Biochemist: How does a small protein grip a surface that mixes aromatic and aliphatic patches with arginines and glutamates? It has to cover the greasy parts without burying a charge that lacks a partner.

Structural biologist: That is the problem posed by this site on the [ribosomal protein bS18]-alanine N-acetyltransferase from Amylibacter. All the structures and binding effects we discuss are computed by a model rather than measured.

Biochemist: The target sequence is: MDTARLAEIHAACFETPRPWSAVEFDALLASKAVFICQKPDGFIMGRIVADEAELLTIAVLPKAQRNGIGSQLMQAFETQVSDGNVGRVFLEVSAENAAAIALYHKFGFEQAGLRHGYYSTPERKKADALVMVKHQSN

The starting design, a 64-residue minibinder, is: MDISSDYLKHPYEDKDGNIFYINRAEVDGEIRYYLKEAGLPALHELTEEQLKKILKKYGIKRVP

In silico complex, binder last:
Amino acid sequence: MDTARLAEIHAACFETPRPWSAVEFDALLASKAVFICQKPDGFIMGRIVADEAELLTIAVLPKAQRNGIGSQLMQAFETQVSDGNVGRVFLEVSAENAAAIALYHKFGFEQAGLRHGYYSTPERKKADALVMVKHQSN
Amino acid sequence: MDISSDYLKHPYEDKDGNIFYINRAEVDGEIRYYLKEAGLPALHELTEEQLKKILKKYGIKRVP
Repeated sequence: MDTARLAEIHAACFETPRPWSAVEFDALLASKAVFICQKPDGFIMGRIVADEAELLTIAVLPKAQRNGIGSQLMQAFETQVSDGNVGRVFLEVSAENAAAIALYHKFGFEQAGLRHGYYSTPERKKADALVMVKHQSN
Repeated sequence: MDISSDYLKHPYEDKDGNIFYINRAEVDGEIRYYLKEAGLPALHELTEEQLKKILKKYGIKRVP
């Protein structure tokens, strides 16, 4: 899957924060610390630096979301993290993204912070972000 | 080194109120910096000189 396709899938899933461009995906994938796990209709990206992993994004096409693909991608992400020497995993998610938050809770992430007004929208509205963390028993 | 923990710890702000975080990591004895804006992960690994130029260019300052 090329970065144009990643950007297309991402744009189908996100509005706030804005979806990422193909150039931004190119920049991320140029780093050896970044990994991607792909399905035909979705992907998950992570980054491992030292003893921490970040879940950068997960995106599944809306028509494919009922097939358990999100959970499969999370399982693939966890396998990559388990193969590293990772003590903790973190992510940032819009506080309004109830489906993603529920998925992250299912996989053992818990809210560790709230950033009020963190995202700017095109209409100058602000939106909150949650920071969620999972501690690894590695 | 802890990229995600540090981005919660010390916010930076430009003149328009956009929020940024800076993390610092030591890799093979060299210090590298990661500048993250809201909603986008850090795209590049920066030297201190590169970071300083970006902060000055965009007026990005640490929030007290």

Each mutant of the binder is compared with the best design so far, the parent sequence. What does p.Pro11Ser do?

Structural biologist: Pro11, in a binder loop, only grazes target Arg115. The mutant is predicted to bind worse, with no reliable pose. So faint a contact explains little; perhaps proline's rigidity holds the loop in shape.

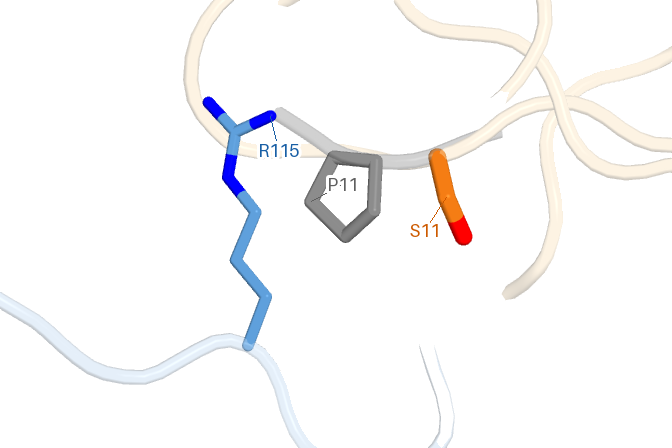
The p.Pro11Ser mutation near target Arg115, with the old side chain gray, the new one orange and target residues blue. These views use one predicted model apiece and draw its polar contacts as dashes; the text goes by what most predictions agree on, which may be fewer bonds.

Biochemist: What about p.Asp2Gly, p.Tyr21Phe and p.Pro41Ala together?

Structural biologist: Asp2 forms a salt bridge with target Arg88, though it lies near the like-charged Glu52. Tyr21, on the binder's second strand, hydrogen-bonds to target Arg115 and rests against it and Tyr118. Loop residue Pro41 touches target Trp20, Leu28 and Leu56. The combination is expected to reduce affinity greatly. No dependable pose emerges, and the blame cannot be divided.

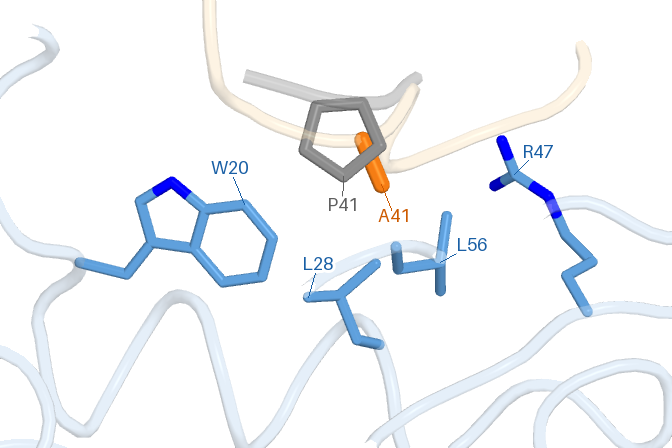
The p.Pro41Ala mutation with target Trp20, Leu28, Arg47 and Leu56.

Biochemist: And p.Asn23Tyr with p.Ala38Gly and p.Gln50Glu?

Structural biologist: Strand residue Asn23 and helix residue Gln50 have no lasting contacts, while Ala38, in a loop, leans on target Tyr118. This mutant is predicted to bind better and becomes the parent sequence. Tyr23 meets target Phe90, Gly38 skims Tyr118 and Tyr119, and Glu50 stays clear. The binder shifts, trading some contacts for others, including a backbone hydrogen bond from its Gly17 to target Lys126. The aromatic pairing may help, but no mutation is isolated.

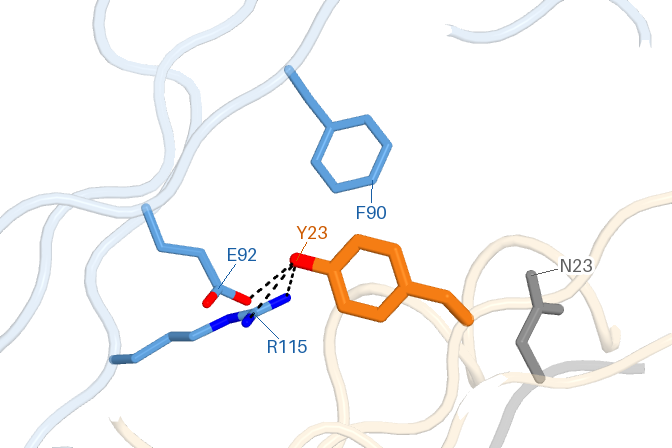
The p.Asn23Tyr mutation with target Phe90, Glu92 and Arg115.

Biochemist: What happens with p.Pro41Ala alone?

Structural biologist: Pro41 now nestles against target Trp20, Glu24 and Leu28. Replacing it is expected to reduce affinity. Alanine still reaches Trp20 and Leu28 but misses Glu24, and binder Tyr34 and Ala42 lose hold of target Arg47. The proline ring probably both fills space and braces the loop.

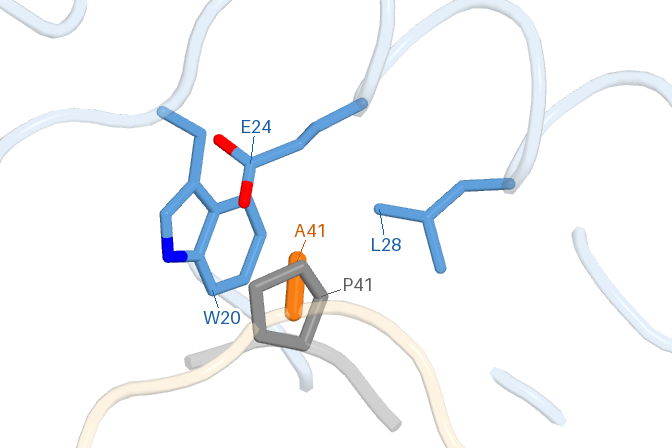
The p.Pro41Ala mutation with target Trp20, Glu24 and Leu28.

Biochemist: How does p.Tyr21Asp fare?

Structural biologist: Tyr21 lies against target Arg115 and Tyr118. Aspartate here is predicted to bind far worse, and the model cannot place the binder with confidence. A carboxylate might seem a match for arginine, but it presumably cannot replace the ring's broad surface.

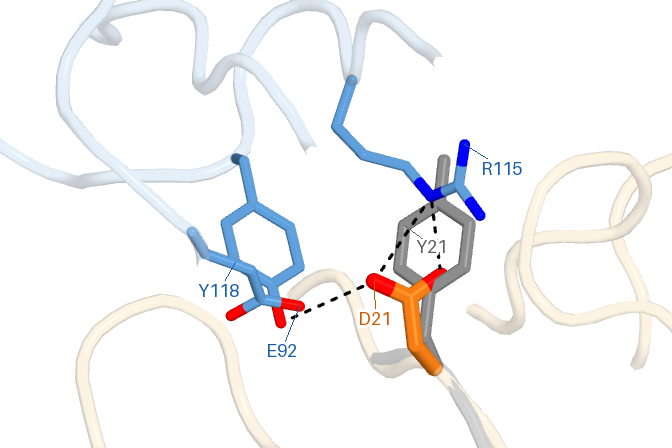
The p.Tyr21Asp mutation with target Glu92, Arg115 and Tyr118.

Biochemist: Take p.Asp16Asn, p.Ala25Gly and p.Ala42Gly.

Structural biologist: Loop residue Asp16 has no steady partner, strand residue Ala25 touches target Val49, and the backbone of Ala42 hydrogen-bonds to target Arg47. Together they are expected to reduce affinity. Asn16 remains unengaged, and the glycines merely brush target Ala50 and Arg47. The pose moves, and although contacts form elsewhere, binder Tyr21 leaves its partners. Added flexibility could be responsible.

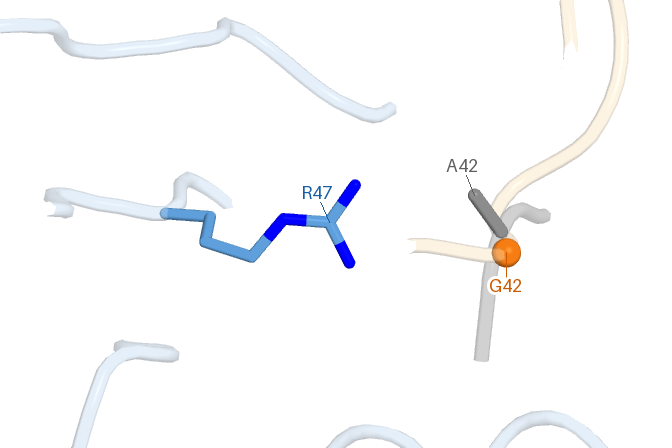
The p.Ala42Gly mutation with target Arg47.

Biochemist: What of p.Tyr21Glu with p.Val27Phe?

Structural biologist: Tyr21 covers target Arg115 and Tyr118, while Val27, on the same strand, hardly reaches target Val49. The pair is predicted to bind much worse, without a trustworthy pose. That echoes aspartate at 21, though the bulky phenylalanine may contribute.

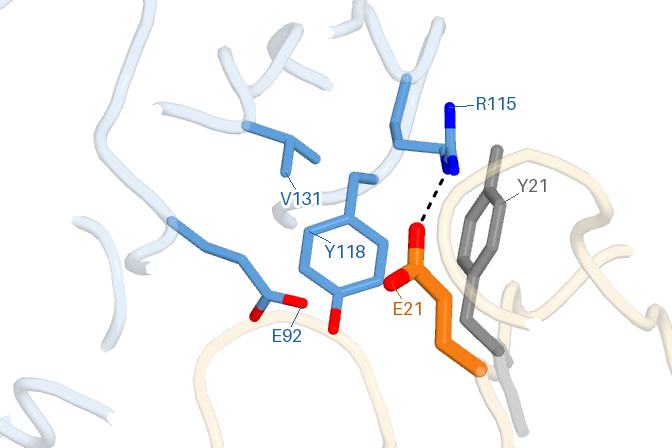
The p.Tyr21Glu mutation with target Glu92, Arg115, Tyr118 and Val131.

Biochemist: Suppose the mutation is p.Gly38Val.

Structural biologist: Gly38 sits lightly beside target Tyr118 and Tyr119. Valine is expected to reduce affinity. It finds no stable contact, and the binder shifts, losing its bond to target Lys126 and Tyr21's contact with target Tyr118. A branched side chain may not suit this loop's shape.

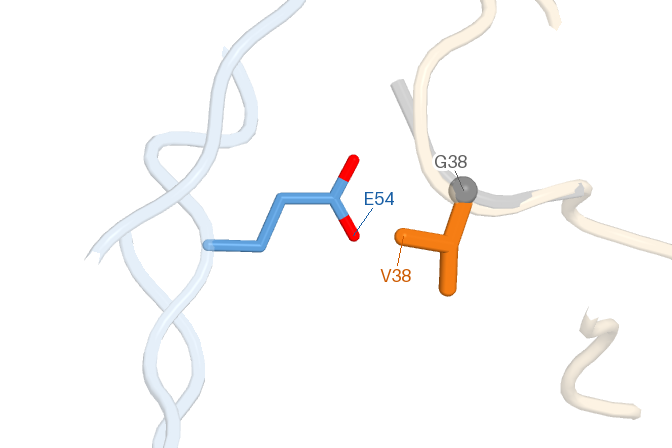
The p.Gly38Val mutation with target Glu54, the old binder laid onto the new pose.

Biochemist: And p.Tyr23Lys plus p.Tyr34Asp?

Structural biologist: Tyr23 rests on target Phe90, and Tyr34, on the third strand, on target Arg47 and Val49. Much worse binding is predicted, with no convincing pose. Putting charges against these partly nonpolar surfaces is a plausible cause.

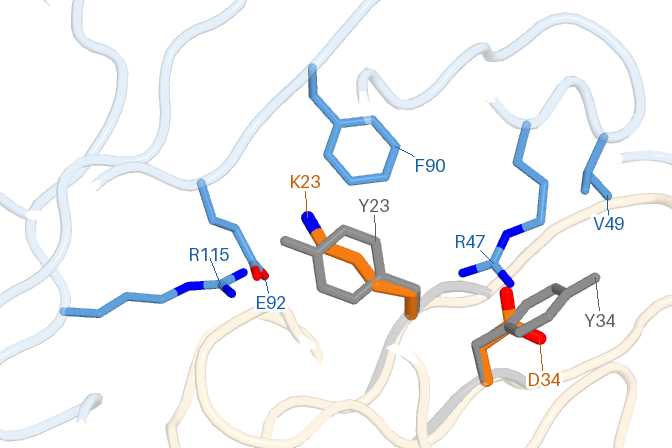
The p.Tyr23Lys and p.Tyr34Asp mutations laid onto the earlier pose, with target Arg47, Val49, Phe90, Glu92 and Arg115.

Biochemist: What about p.Tyr23Gln and p.Tyr34Leu at those positions?

Structural biologist: The same rings go, from target Phe90 and from Arg47 and Val49. Predicted affinity is essentially unchanged, so the parent sequence stays. Gln23 grazes target Glu52, Glu54 and Phe90, Leu34 holds Arg47, and binder Glu45 gains a hydrogen bond to target Ser31. Apparently neither ring is indispensable when these neutral residues stand in.

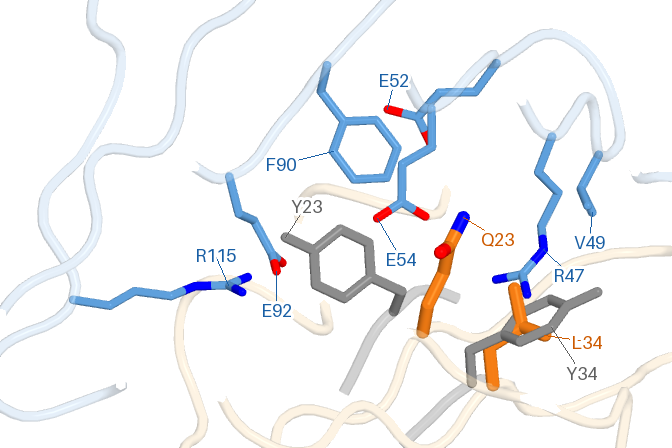
The p.Tyr23Gln and p.Tyr34Leu mutations with target residues including Arg47, Val49 and Phe90.

Biochemist: Consider p.Gly39Phe, p.Leu40Ala and p.Leu43Phe.

Structural biologist: All lie in one binder loop. Gly39's backbone hydrogen-bonds to target Trp20, Leu40 touches target Arg18, and Leu43 meets target Ala27 and Leu28. A large reduction in affinity is expected, and the pose becomes uncertain. The new rings may crowd a close-fitting loop, but their effects cannot be separated from the loss of Leu40.

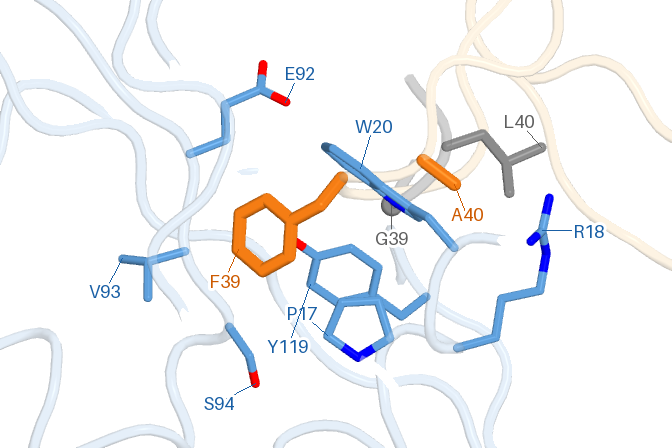
The p.Gly39Phe and p.Leu40Ala mutations with target residues including Pro17, Arg18 and Trp20.

Biochemist: How about p.Tyr12Trp with p.Leu40Lys?

Structural biologist: Tyr12, on the first strand, has no regular partner, and Leu40 lies against target Arg18. The mutant is predicted to bind far better, and both mutations enter the parent sequence. Trp12 has no steady contact either, and Lys40 only brushes target Arg18 and Trp20. Binder Tyr7 gains a backbone hydrogen bond to target Arg115, while Ala25 leaves target Val49. These contacts hardly explain so large a gain.

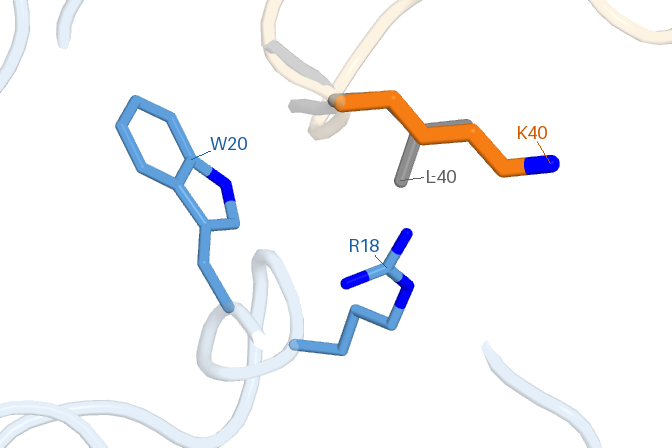
The p.Leu40Lys mutation with target Arg18 and Trp20.

Biochemist: What do p.Tyr7Glu and p.Tyr21Val do?

Structural biologist: Tyr7, in the first helix, makes that backbone bond, and Tyr21 adjoins target Arg115 and Tyr118. They are expected to reduce affinity sharply. Val21 still touches both partners, whereas Glu7 has no lasting contact. Either the helix's lost attachment or valine's smaller surface could matter.

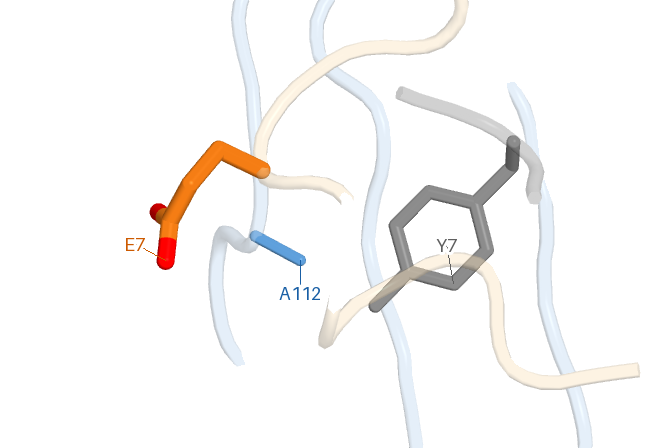
The p.Tyr7Glu mutation with target Ala112, the old binder laid onto the new pose.

Biochemist: And p.Tyr21Phe by itself?

Structural biologist: It removes only the hydroxyl from the ring against target Arg115 and Tyr118. The mutant is predicted to bind worse. Phenylalanine keeps both contacts, and binder Leu43 even picks up target Glu24. The hydroxyl seems useful, although it makes no steady hydrogen bond to the target in this parent sequence, so the reason is unclear.

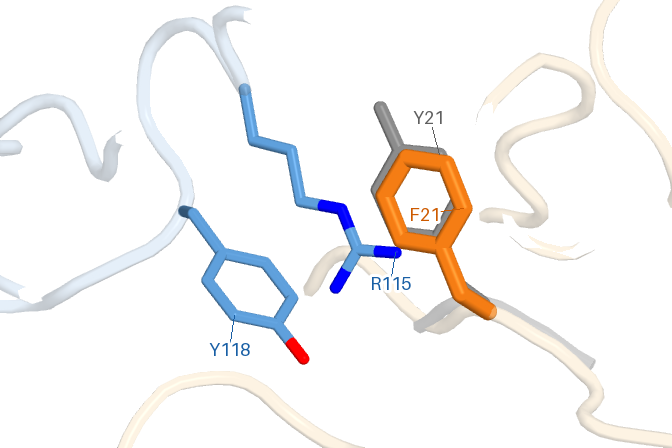
The p.Tyr21Phe mutation with target Arg115 and Tyr118.

Biochemist: What about p.Tyr7Leu with p.Tyr21Thr?

Structural biologist: Both tyrosines engage target Arg115, Tyr7 through its backbone, and Tyr21 also meets target Tyr118. The prediction is for far worse binding, with no secure pose. Neither a hydrophobe at 7 nor a small hydroxyl-bearing residue at 21 appears to rescue the pair.

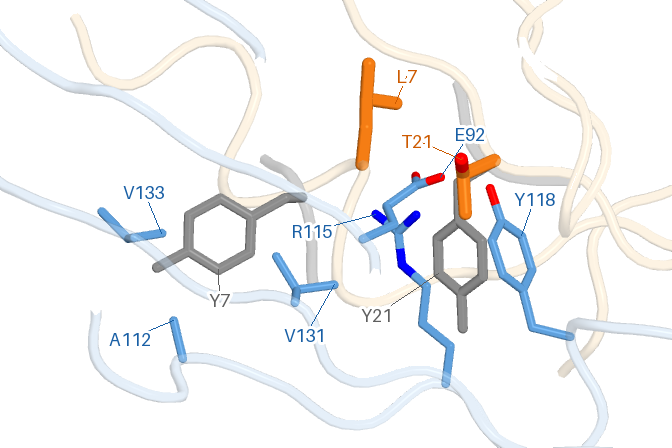
The p.Tyr7Leu and p.Tyr21Thr mutations laid onto the earlier pose, with target residues including Glu92, Arg115 and Tyr118.

Biochemist: What does reversing a charge with p.Asp2Lys do?

Structural biologist: Asp2, in the N-terminal loop, forms a salt bridge with target Arg88. The reversal is expected to enhance affinity, and it joins the parent sequence. Lys2 lies along Arg88 despite their like charges. Its long hydrocarbon stem may pack usefully, or removing an acid near target Glu52 may help.

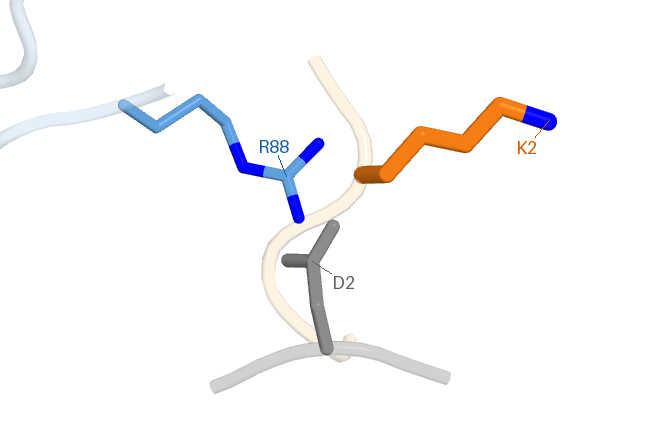
The p.Asp2Lys mutation with target Arg88, the old binder laid onto the new pose.

Biochemist: Suppose p.Lys2Asp, p.Tyr23Asn and p.Lys40Leu restore those starting residues.

Structural biologist: Lys2 touches target Arg88, and Lys40 skims target Arg18 and Trp20. Tyr23 now covers target Val49 and Phe90 and hydrogen-bonds to Glu52. This mutant is predicted to bind far worse. Asp2 has no steady partner, Asn23 barely reaches target Phe90 and Arg115, and Leu40 returns to Arg18. Binder Ile3 loses target Phe90 and Val133, and Tyr7 loses its bond to target Glu92, suggesting a loosened N-terminal segment.

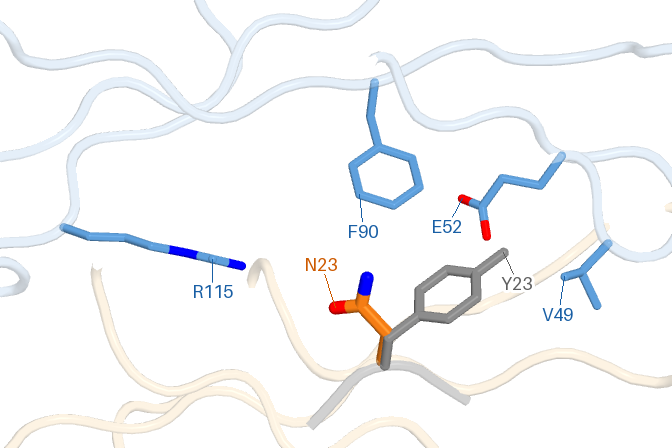
The p.Tyr23Asn mutation with target Val49, Glu52, Phe90 and Arg115.

Biochemist: And p.Tyr7Glu with p.Gly17His and p.Gly38Phe?

Structural biologist: Tyr7 lies on target Phe90 and Arg115, hydrogen-bonding to Glu92 and, through its backbone, to Arg115. Gly17's backbone bonds to target Lys126, and Gly38 grazes target Tyr118 and Tyr119. The set is expected to reduce affinity severely, and no credible pose results. An acid near Glu92 and bulk replacing the glycines are all possible causes.

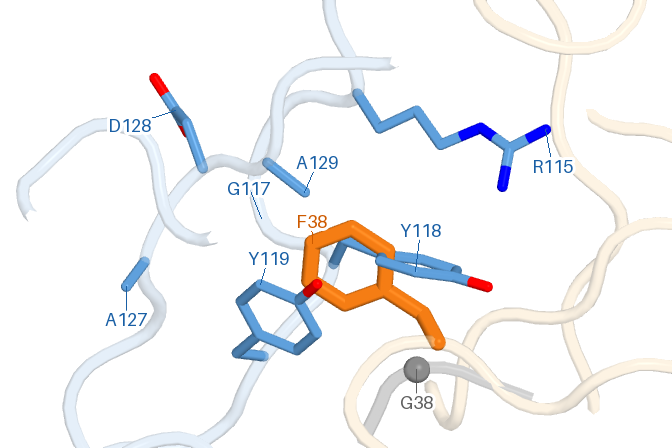
The p.Gly38Phe mutation laid onto the earlier pose, with target residues including Arg115, Tyr118 and Tyr119.

Biochemist: What does p.Tyr7Arg do?

Structural biologist: It replaces the tyrosine that links target Phe90, Glu92 and Arg115. Worse binding is predicted. Arg7 settles on no partner, and binder Ile3 slips off target Phe90 and Val133. The ring probably helps seat this whole end of the binder.

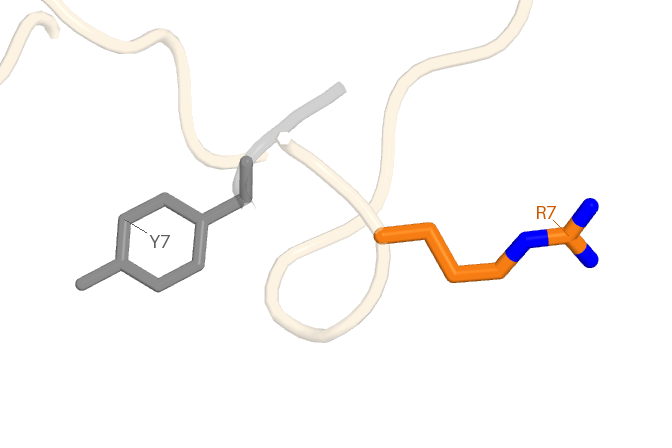
The p.Tyr7Arg mutation, with the old binder laid onto the new pose and no target residue close enough to draw.

Biochemist: Which design comes out best overall?

Structural biologist: The one carrying p.Asp2Lys, p.Tyr12Trp, p.Asn23Tyr, p.Ala38Gly, p.Leu40Lys and p.Gln50Glu. It is predicted to bind far better than the starting design, with a confidently modelled interface. Its sequence is: MKISSDYLKHPWEDKDGNIFYIYRAEVDGEIRYYLKEGGKPALHELTEEELKKILKKYGIKRVP

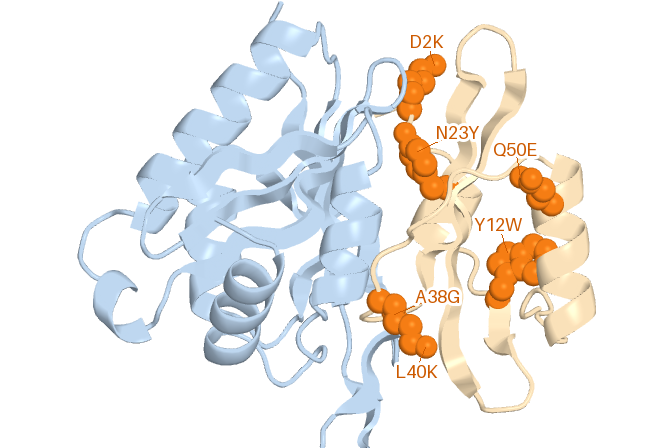
The final complex, with the target pale blue, the binder pale orange and side chains that differ from the start as orange spheres.

Biochemist: So what does this target want from a binder?

Structural biologist: The predictions favor tyrosine at binder position 21, against target Arg115 and Tyr118, and at 7, spanning target Phe90, Glu92 and Arg115. Binder Ile3, Leu8 and Ile19 add nonpolar contacts around them, and Lys36 pairs with target Glu54 and Glu92. Binder Pro41 and Leu43 cover the patch around target Leu28, while the backbones of Gly17, Gly39 and Ala42 supply hydrogen bonds.

Tyrosines at 23 and 34 suit the surface around target Val49, though glutamine and leucine together do about as well. Lysine is favored over aspartate at 2, and Trp12 with Lys40 is favored as a pair, for reasons the contacts leave open. The predictions argue against charged replacements for the interface tyrosines, against bulk at 38 and probably at the other contacting glycines, and against giving up the prolines at 11 and 41.